Design review of a nanobody against an AbiEi antitoxin

A histidine in a loop, directly after a proline, is the landmark of this site on the AbiEi antitoxin, a transcriptional regulator of a type IV toxin-antitoxin system from Actinopolymorpha. The sequence used may be one domain of the protein, and the binder is a 116-residue nanobody. Every structure and outcome here is computed, and none has been checked by experiment.

Target sequence: MPAPVPLPTELRLRPFRIEEARQLGLSVEVLRGRRFCRIFRGVYACAELPDTLALRAAAARLLVPHAVLSHVTAAALRDLPVPADSRVHVTLPPTIRGPEIAGIVAHKGVLNSVTTFRGLPLTDPAQTFLDLGRGLGLVDTVILGDAIVRHGFAKLSELALAAGR

Starting nanobody: EVQLQASGGGLVQAGGSLRLSCAASRSISSINAIGWYRQAPGKQRELVASISDKGDTIYPDSVKGRFAISRDNAENTVYLQMNSLKPEDTAVYYCNTFSTYLREFWGQGTQVTVSS

Backbone model:
């Protein structure tokens, strides 16, 4: 009866690629067992970690390292009022081919300003507002903009300036 | 877990140049992305450059054409060459890999001050 392969503490707290697990002697059979969950093809996390959007966003960035979290994902990570979406939305520069990975929605776009939130690179709040304005109805757009200002993520003047571009 | 240490900051006049270094505690050849970030007082930390293990780079428009990120796997170091510096580039600069996001560990960073 083999003893469980020890896992470094940091890998118990974050998603990891299959290549990292292989270097530690973890087999595909162990990764498919009860200790772990697959988040994307080739990306796993300890089963004890809560399945949150933040976990999925961190996992997506292991597959798409240049990806900036955007659209509903960037808004949801800031607890802004947007429609639920379990997929991870990212934006890439036009010069980088986007992935075709189940559960990841890749947008191409200009990266005007990228901020961080809880260690994740996100489109800044004004860009996030513009990104979503094309897909939201008027009421939902107003609700989002109001929430951005109330939370202090951006000033009304910053949203207006971004919209005039 | 890799530890990254930023250095090379200092005081420079507007229009000048500065090169920052990000030294890694172990080989960076397998790290899928390393980024440079900056934070000015009262502002959110923002990305200024990112480089992948394949050498692809991204830059926000605010620094595009002025900053260049590069990596040297033999020296386990990532560099940020900053040219045509402006007073608004004044900030503490950090390097980080996204694999440590959950713990929000940023290290101390290096101060860059651009005088007019």
């Amino acid at each position: 009866m083999p003893a469980p392969v020890p896992l470094p503490t940091e890998l118990r707290l974050r998603p990891f690629r299959i290549e990292e697990a292989r270097q530690l002697g973890l087999s595909v059979e162990v990764l498919r067992g009860r200790r772990f969950c697959r988040i994307f093809r080739g990306v796993y996390a300890c089963a004890e970690l809560p399945d949150t959007l933040a976990l999925r966003a961190a996992a997506a960035r292991l597959l798409v390292p240049h990806a900036v979290l955007s659209h509903v994902t960037a808004a949801a990570l800031r607890d802004l009022p947007v429609p639920a979406d379990s997929r991870v939305h990212v934006t890439l520069p036009p010069t980088i081919r986007g992935p075709e990975i189940a559960g990841i929605v890749a947008h191409k776009g200009v990266l005007n300003s990228v901020t961080t939130f809880r260690g994740l690179p996100l489109t800044d709040p004004a860009q996030t507002f513009l990104d979503l304005g094309r897909g939201l109805g008027l009421v939902d757009t107003v609700i989002l903009g109001d929430a951005i200002v109330r939370h202090g993520f951006a000033k009304l003047s910053e949203l207006a300036l971004a919209a005039g571009r | 877990e890799v530890q990254l240490q930023a250095s090379g900051g200092g005081l420079v006049q507007a229009g000048g140049s500065l090169r920052l270094s990000c030294a890694a505690s172990r080989s960076i050849s397998s790290i899928n992305a390393i980024g440079w970030y900056r934070q000015a007082p009262g502002k959110q930390r923002e990305l200024v450059a990112s480089i992948s293990d394949k050498g692809d780079t991204i830059y926000p428009d605010s620094v595009k054409g002025r900053f260049a990120i590069s990596r040297d796997n033999a020296e386990n170091t990532v560099y940020l060459q900053m040219n045509s510096l402006k007073p608004e580039d004044t900030a503490v600069y950090y390097c980080n890999t996204f694999s440590t996001y959950l713990r929000e560990f940023w290290g101390q960073g290096t101060q860059v001050t651009v005088s007019s």

Residues are numbered sequentially along each chain, not by an antibody scheme. In the starting model, the nanobody's CDR2 lies against that histidine, target H66, while CDR1 meets target R17, L62 and P65. CDR3 reaches target R14, the helix bearing A54, A58 and R61, and the region around R118. The framework also takes part, running along the target strand from V114 to T116. Each variant makes a swap in the nanobody's working design, the best so far, and is compared with it.

The first variant is I58L in CDR2, where the isoleucine rests against target H66, P93 and I96. Predicted binding after the swap is on par with that of the working design, so it is not kept. The leucine holds H66 and P93 but lets go of I96. Elsewhere, binder D53 gains a salt bridge to target R17, and binder S99 loses its backbone hydrogen bond to target R14. The two side chains are equally large and similarly greasy, which may be why the changes roughly cancel.

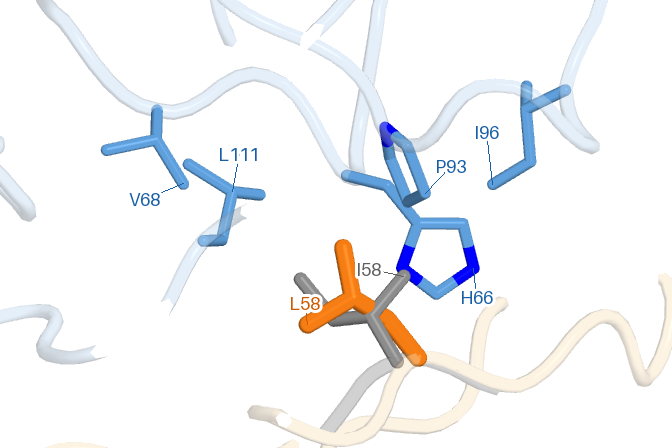
I58L beside target H66, P93, I96 and L111, with the old side chain in gray, the new one in orange and target residues in blue. Dashes in these pictures mark polar contacts in a single prediction; the description keeps to bonds found in a majority of the models.

S52V, also in CDR2, replaces a serine that sits against target H66. As a result, predicted affinity decreases, and the swap is dropped. The variant has no reliable docked arrangement, so there are no new contacts to read. Valine is branched and lacks the hydroxyl, and it plausibly fits poorly so close to the histidine.

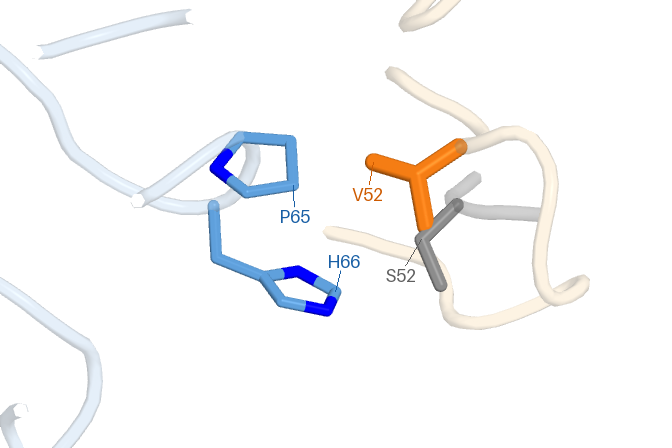
S52V with target P65 and H66.

T100G removes a CDR3 side chain that has no steady contact with the target. Carrying it, the nanobody is predicted to be a stronger binder, and this variant becomes the working design. The glycine only grazes target G119, and the larger changes lie elsewhere. Binder S52 meets target P65, D53 pairs with target R17, and E104 hydrogen bonds to target T116, while binder N32 and Y37 lose their packing on P65 and T116, respectively. Glycine allows backbone angles that threonine does not, so it may let CDR3 settle more comfortably.

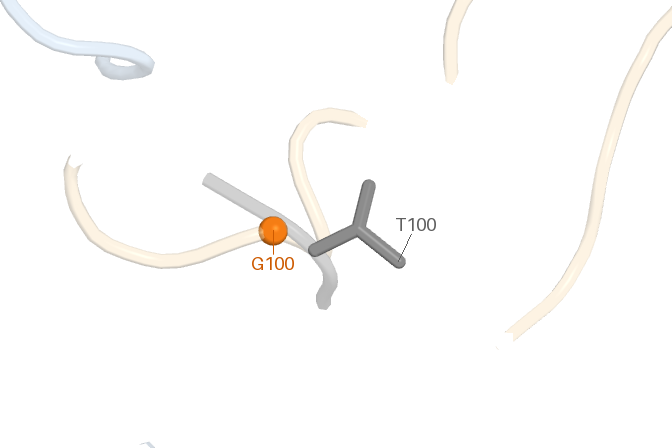
T100G, with no target residue close enough to draw.

N32K changes a CDR1 asparagine that hydrogen bonds to the backbone of target R61 and L62. The computed consequence for complex formation is a large loss, and N32 stays. No dependable binding mode emerges. Lysine probably cannot reproduce the hydrogen bonds of a short amide, and it brings a positive charge near target R17 and R61.

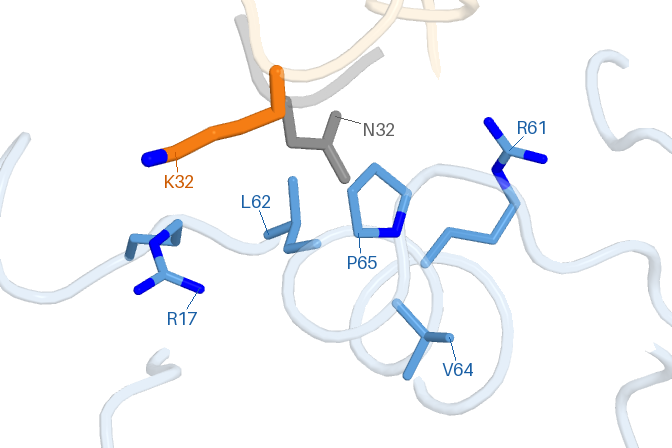
N32K with target R17, R61, L62, V64 and P65.

S52L returns to the CDR2 serine, which now lies against both target P65 and H66. The expected effect is that binding gets much weaker, and the swap is set aside. As with valine, the model cannot place the nanobody with confidence. Both replacements are larger and less polar than serine, which suggests that this spot has little room for a hydrophobic side chain.

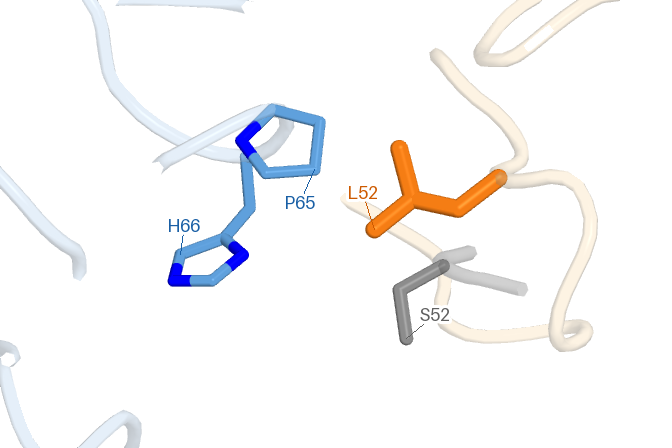
S52L with target P65 and H66.

S50R replaces another CDR2 serine, one that hydrogen bonds to target H66. Modelled binding after the swap is far worse than that of the working design, so S50 remains. The docking is again too uncertain to interpret. A long, charged arginine likely cannot fit where a small hydroxyl meets the histidine, and nearby target R61 may repel it.

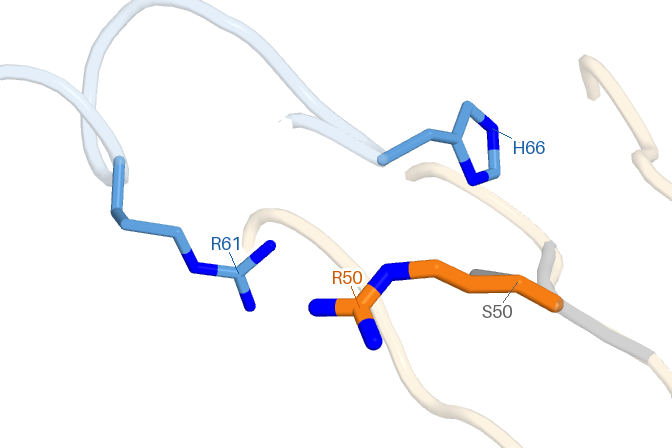
S50R with target R61 and H66, the variant laid onto the earlier design's pose.

I31F puts an aromatic ring in CDR1, where the isoleucine only brushes target R17. With this swap, predicted affinity increases, and F31 joins G100 in the working design. The phenylalanine itself has no steady target contact. Its neighbor N32 regains target P65, and binder F98 packs against target R61 and L120. The D53 salt bridge goes, as do the contacts of binder I58 with target I96 and binder Y101 with target A54. The benefit seems indirect, perhaps through the shape of CDR1, and the contacts do not settle the cause.

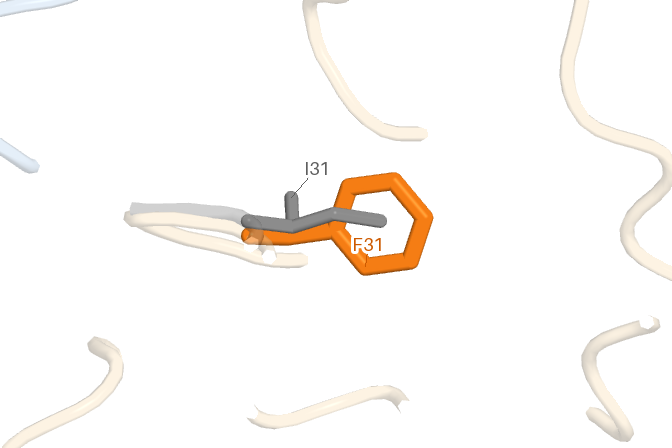
I31F, with no target residue near enough to show.

S30V alters a CDR1 serine whose backbone hydrogen bonds to target R17. Carrying valine, the nanobody is predicted to be a much weaker binder, and the swap is discarded. The backbone bond survives, and salt bridges even appear from binder R26 to target E10 and from binder D53 to target R17. Binder L102, however, comes off target L120. These contacts do not explain so large a drop, though a branched, nonpolar side chain may disturb the loop or suit the polar surroundings of target E20 and Q23 poorly.

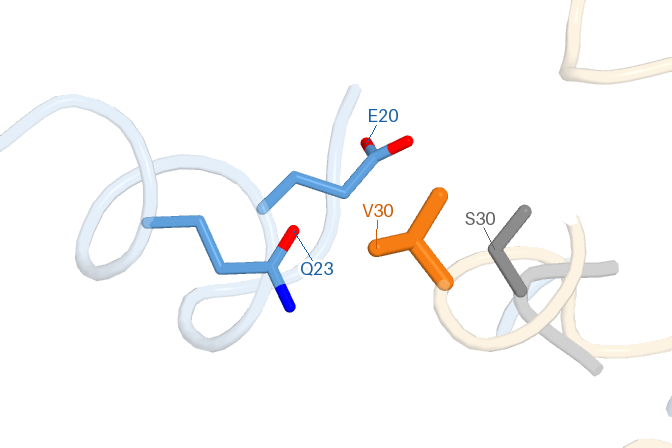
S30V with target E20 and Q23.

I58L is now made in the design carrying F31 and G100, where the isoleucine touches target H66 and P93. The computed result for the complex is a gain, and L58 is carried forward. Leucine keeps both partners and also reaches target L111. Binder Y37 returns to target T116, and E104 hydrogen bonds to the backbone of target R118. Leucine branches farther from the backbone, which may help it reach L111. There is also no longer an I96 contact to give up, a possible reason why a swap that was neutral earlier helps in this background.

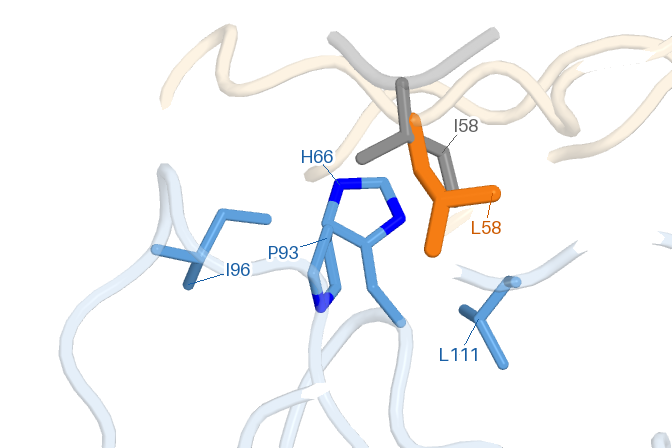
I58L in the F31 and G100 background, with target H66, P93, I96 and L111.

S99D places an acid in CDR3, at a serine whose backbone hydrogen bonds to target R14. The expected effect is that binding becomes far weaker, so the serine is kept. The model finds no trustworthy placement for this variant. Aspartate might look like a partner for the arginine, but the existing bond uses the main chain, and the side chain may have too little room. Target E20 is also nearby and could repel it.

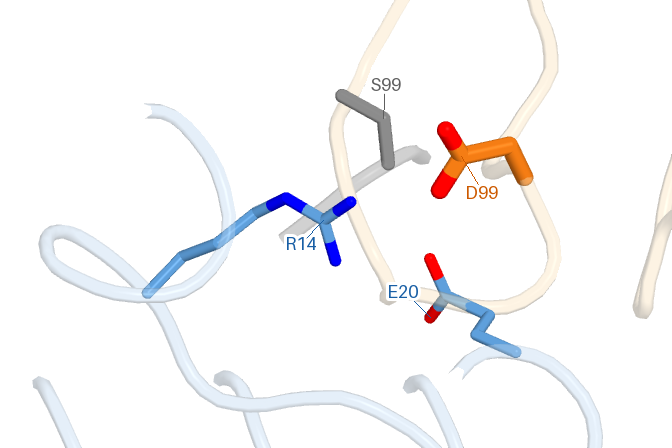
S99D with target R14 and E20, the variant laid onto the earlier design's pose.

N32L revisits the CDR1 asparagine, which now hydrogen bonds to target R61 itself as well as to the backbone of R61 and L62, and rests on P65. Predicted binding after the swap is far worse than that of the working design, and it is not adopted. Leucine packs against target R17, L62 and P65 but makes none of those hydrogen bonds. Binder Y101 moves from target E10 toward P15, A54 and L55. Since leucine is close to asparagine in size, the missing amide is the likely cause.

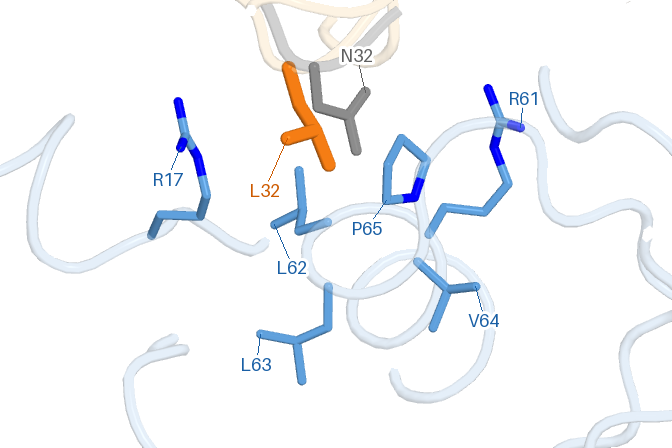
N32L with target R17, R61 and the stretch from L62 to P65.

N32G strips away the same side chain, with its bonds to target R61 and L62 and its contact with P65. As a result, modelled affinity falls steeply, and the working design is unchanged. Glycine scarcely reaches P65, the nanobody shifts on the target, and binder F98 loses target A58, G119 and L120. Longer, similarly sized and smaller replacements all fare badly, so the amide's hydrogen bonds probably hold the nanobody in position.

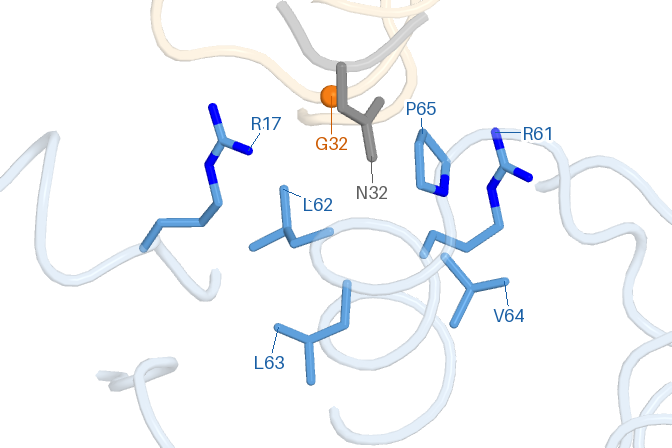
N32G with target R17, R61 and the stretch from L62 to P65.

S99N puts a neutral amide at the CDR3 serine that bonds to target R14 through its backbone. Carrying it, the nanobody is predicted to bind much more weakly, and S99 stays. The backbone bond persists, but binder F98 loses target L62 and G119, and binder Y101 loses target L13. Charge alone therefore seems unlikely to explain the aspartate result. Both replacements are bulkier than serine and may displace the neighboring aromatic residues.

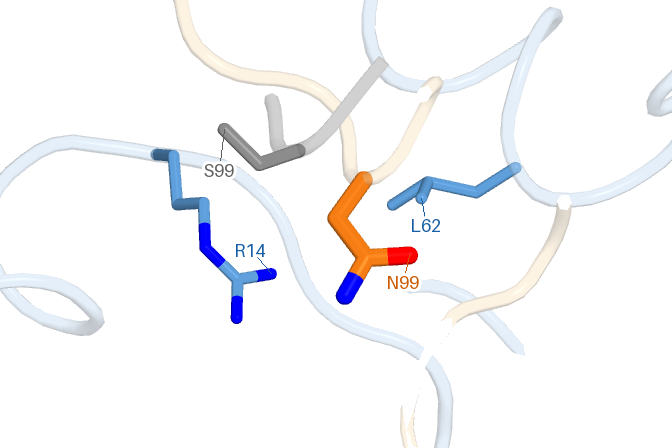
S99N with target R14 and L62.

Y101L replaces a CDR3 tyrosine lying against target E10, L13 and R14. The computed consequence for complex formation is no real difference, and the working design keeps its tyrosine. Leucine touches the same residues, which suggests that this patch needs nonpolar bulk more than a ring or a hydroxyl.

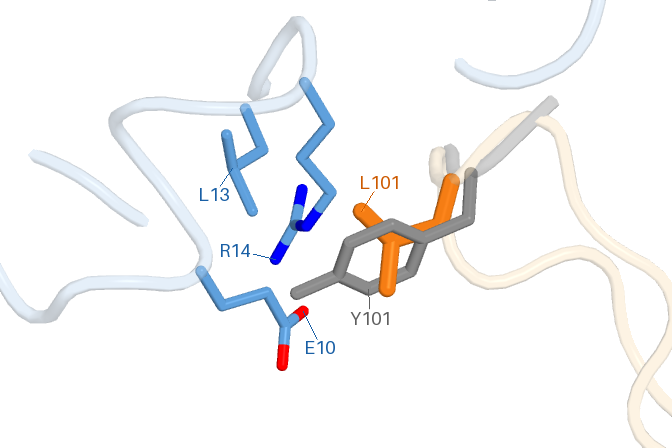
Y101L with target E10, L13 and R14.

S29F enlarges a CDR1 serine that has no steady target contact. The expected effect is that binding gets much weaker, and the swap is left out. The phenylalanine finds no steady partner either, but the nanobody moves. Binder S27 and F31 meet target E20, with F31 also touching E19, while binder N32 loses P65 and its bonds to the backbone of R61 and L62. The ring may reshape CDR1 enough to pull the asparagine out of place.

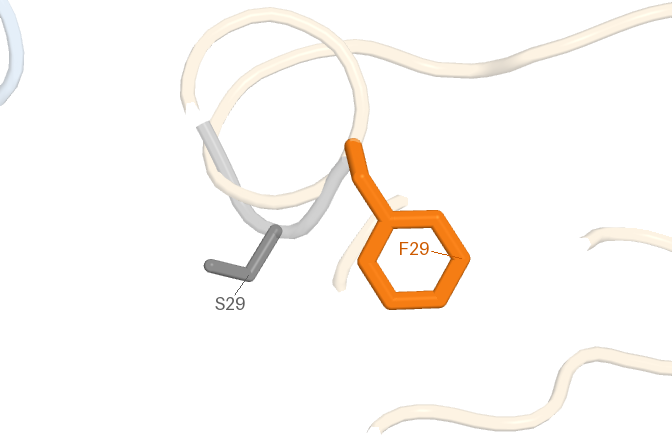
S29F, with the old binder laid onto the new pose and no target residue close enough to draw.

The best design overall carries I31F, I58L and T100G. It is predicted to bind far better than the starting nanobody, although confidence in its modelled interface is only moderate.

Final nanobody: EVQLQASGGGLVQAGGSLRLSCAASRSISSFNAIGWYRQAPGKQRELVASISDKGDTLYPDSVKGRFAISRDNAENTVYLQMNSLKPEDTAVYYCNTFSGYLREFWGQGTQVTVSS

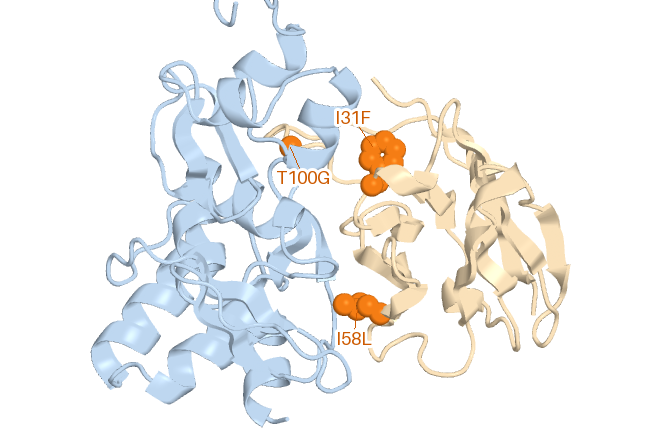
The final complex, with the target in pale blue, the nanobody in pale orange and the side chains of I31F, I58L and T100G as orange spheres.

For this target, the predictions favor an asparagine at binder position 32 to hydrogen bond with target R61 and L62. Around target H66 they favor small serines at binder positions 50 and 52, with a leucine at 58 that, alongside F31 and G100, also covers target P93 and L111. In CDR3 they favor serine at 99 beside target R14, glycine at 100, and tyrosine or leucine at 101 against target E10, L13 and R14.

Other modelled contacts are worth preserving, though no swap tests them. Binder F98 and L102 supply hydrophobic packing between the target's A54 to L62 helix and L120, and binder R103 and E104 bond to the backbone of target R118. Framework Y37, Q44, R45, L47 and W106 line the target strand from V114 to T116, and binder D61 pairs with target L111 through the backbone.

The predictions argue against replacing N32 and against larger side chains at binder positions 29, 30, 50, 52 and 99, even where a new charge looks complementary. Positions with little direct contact deserve care too, since swaps at 31 and 100 improve predicted binding while the one at 29 sharply weakens it.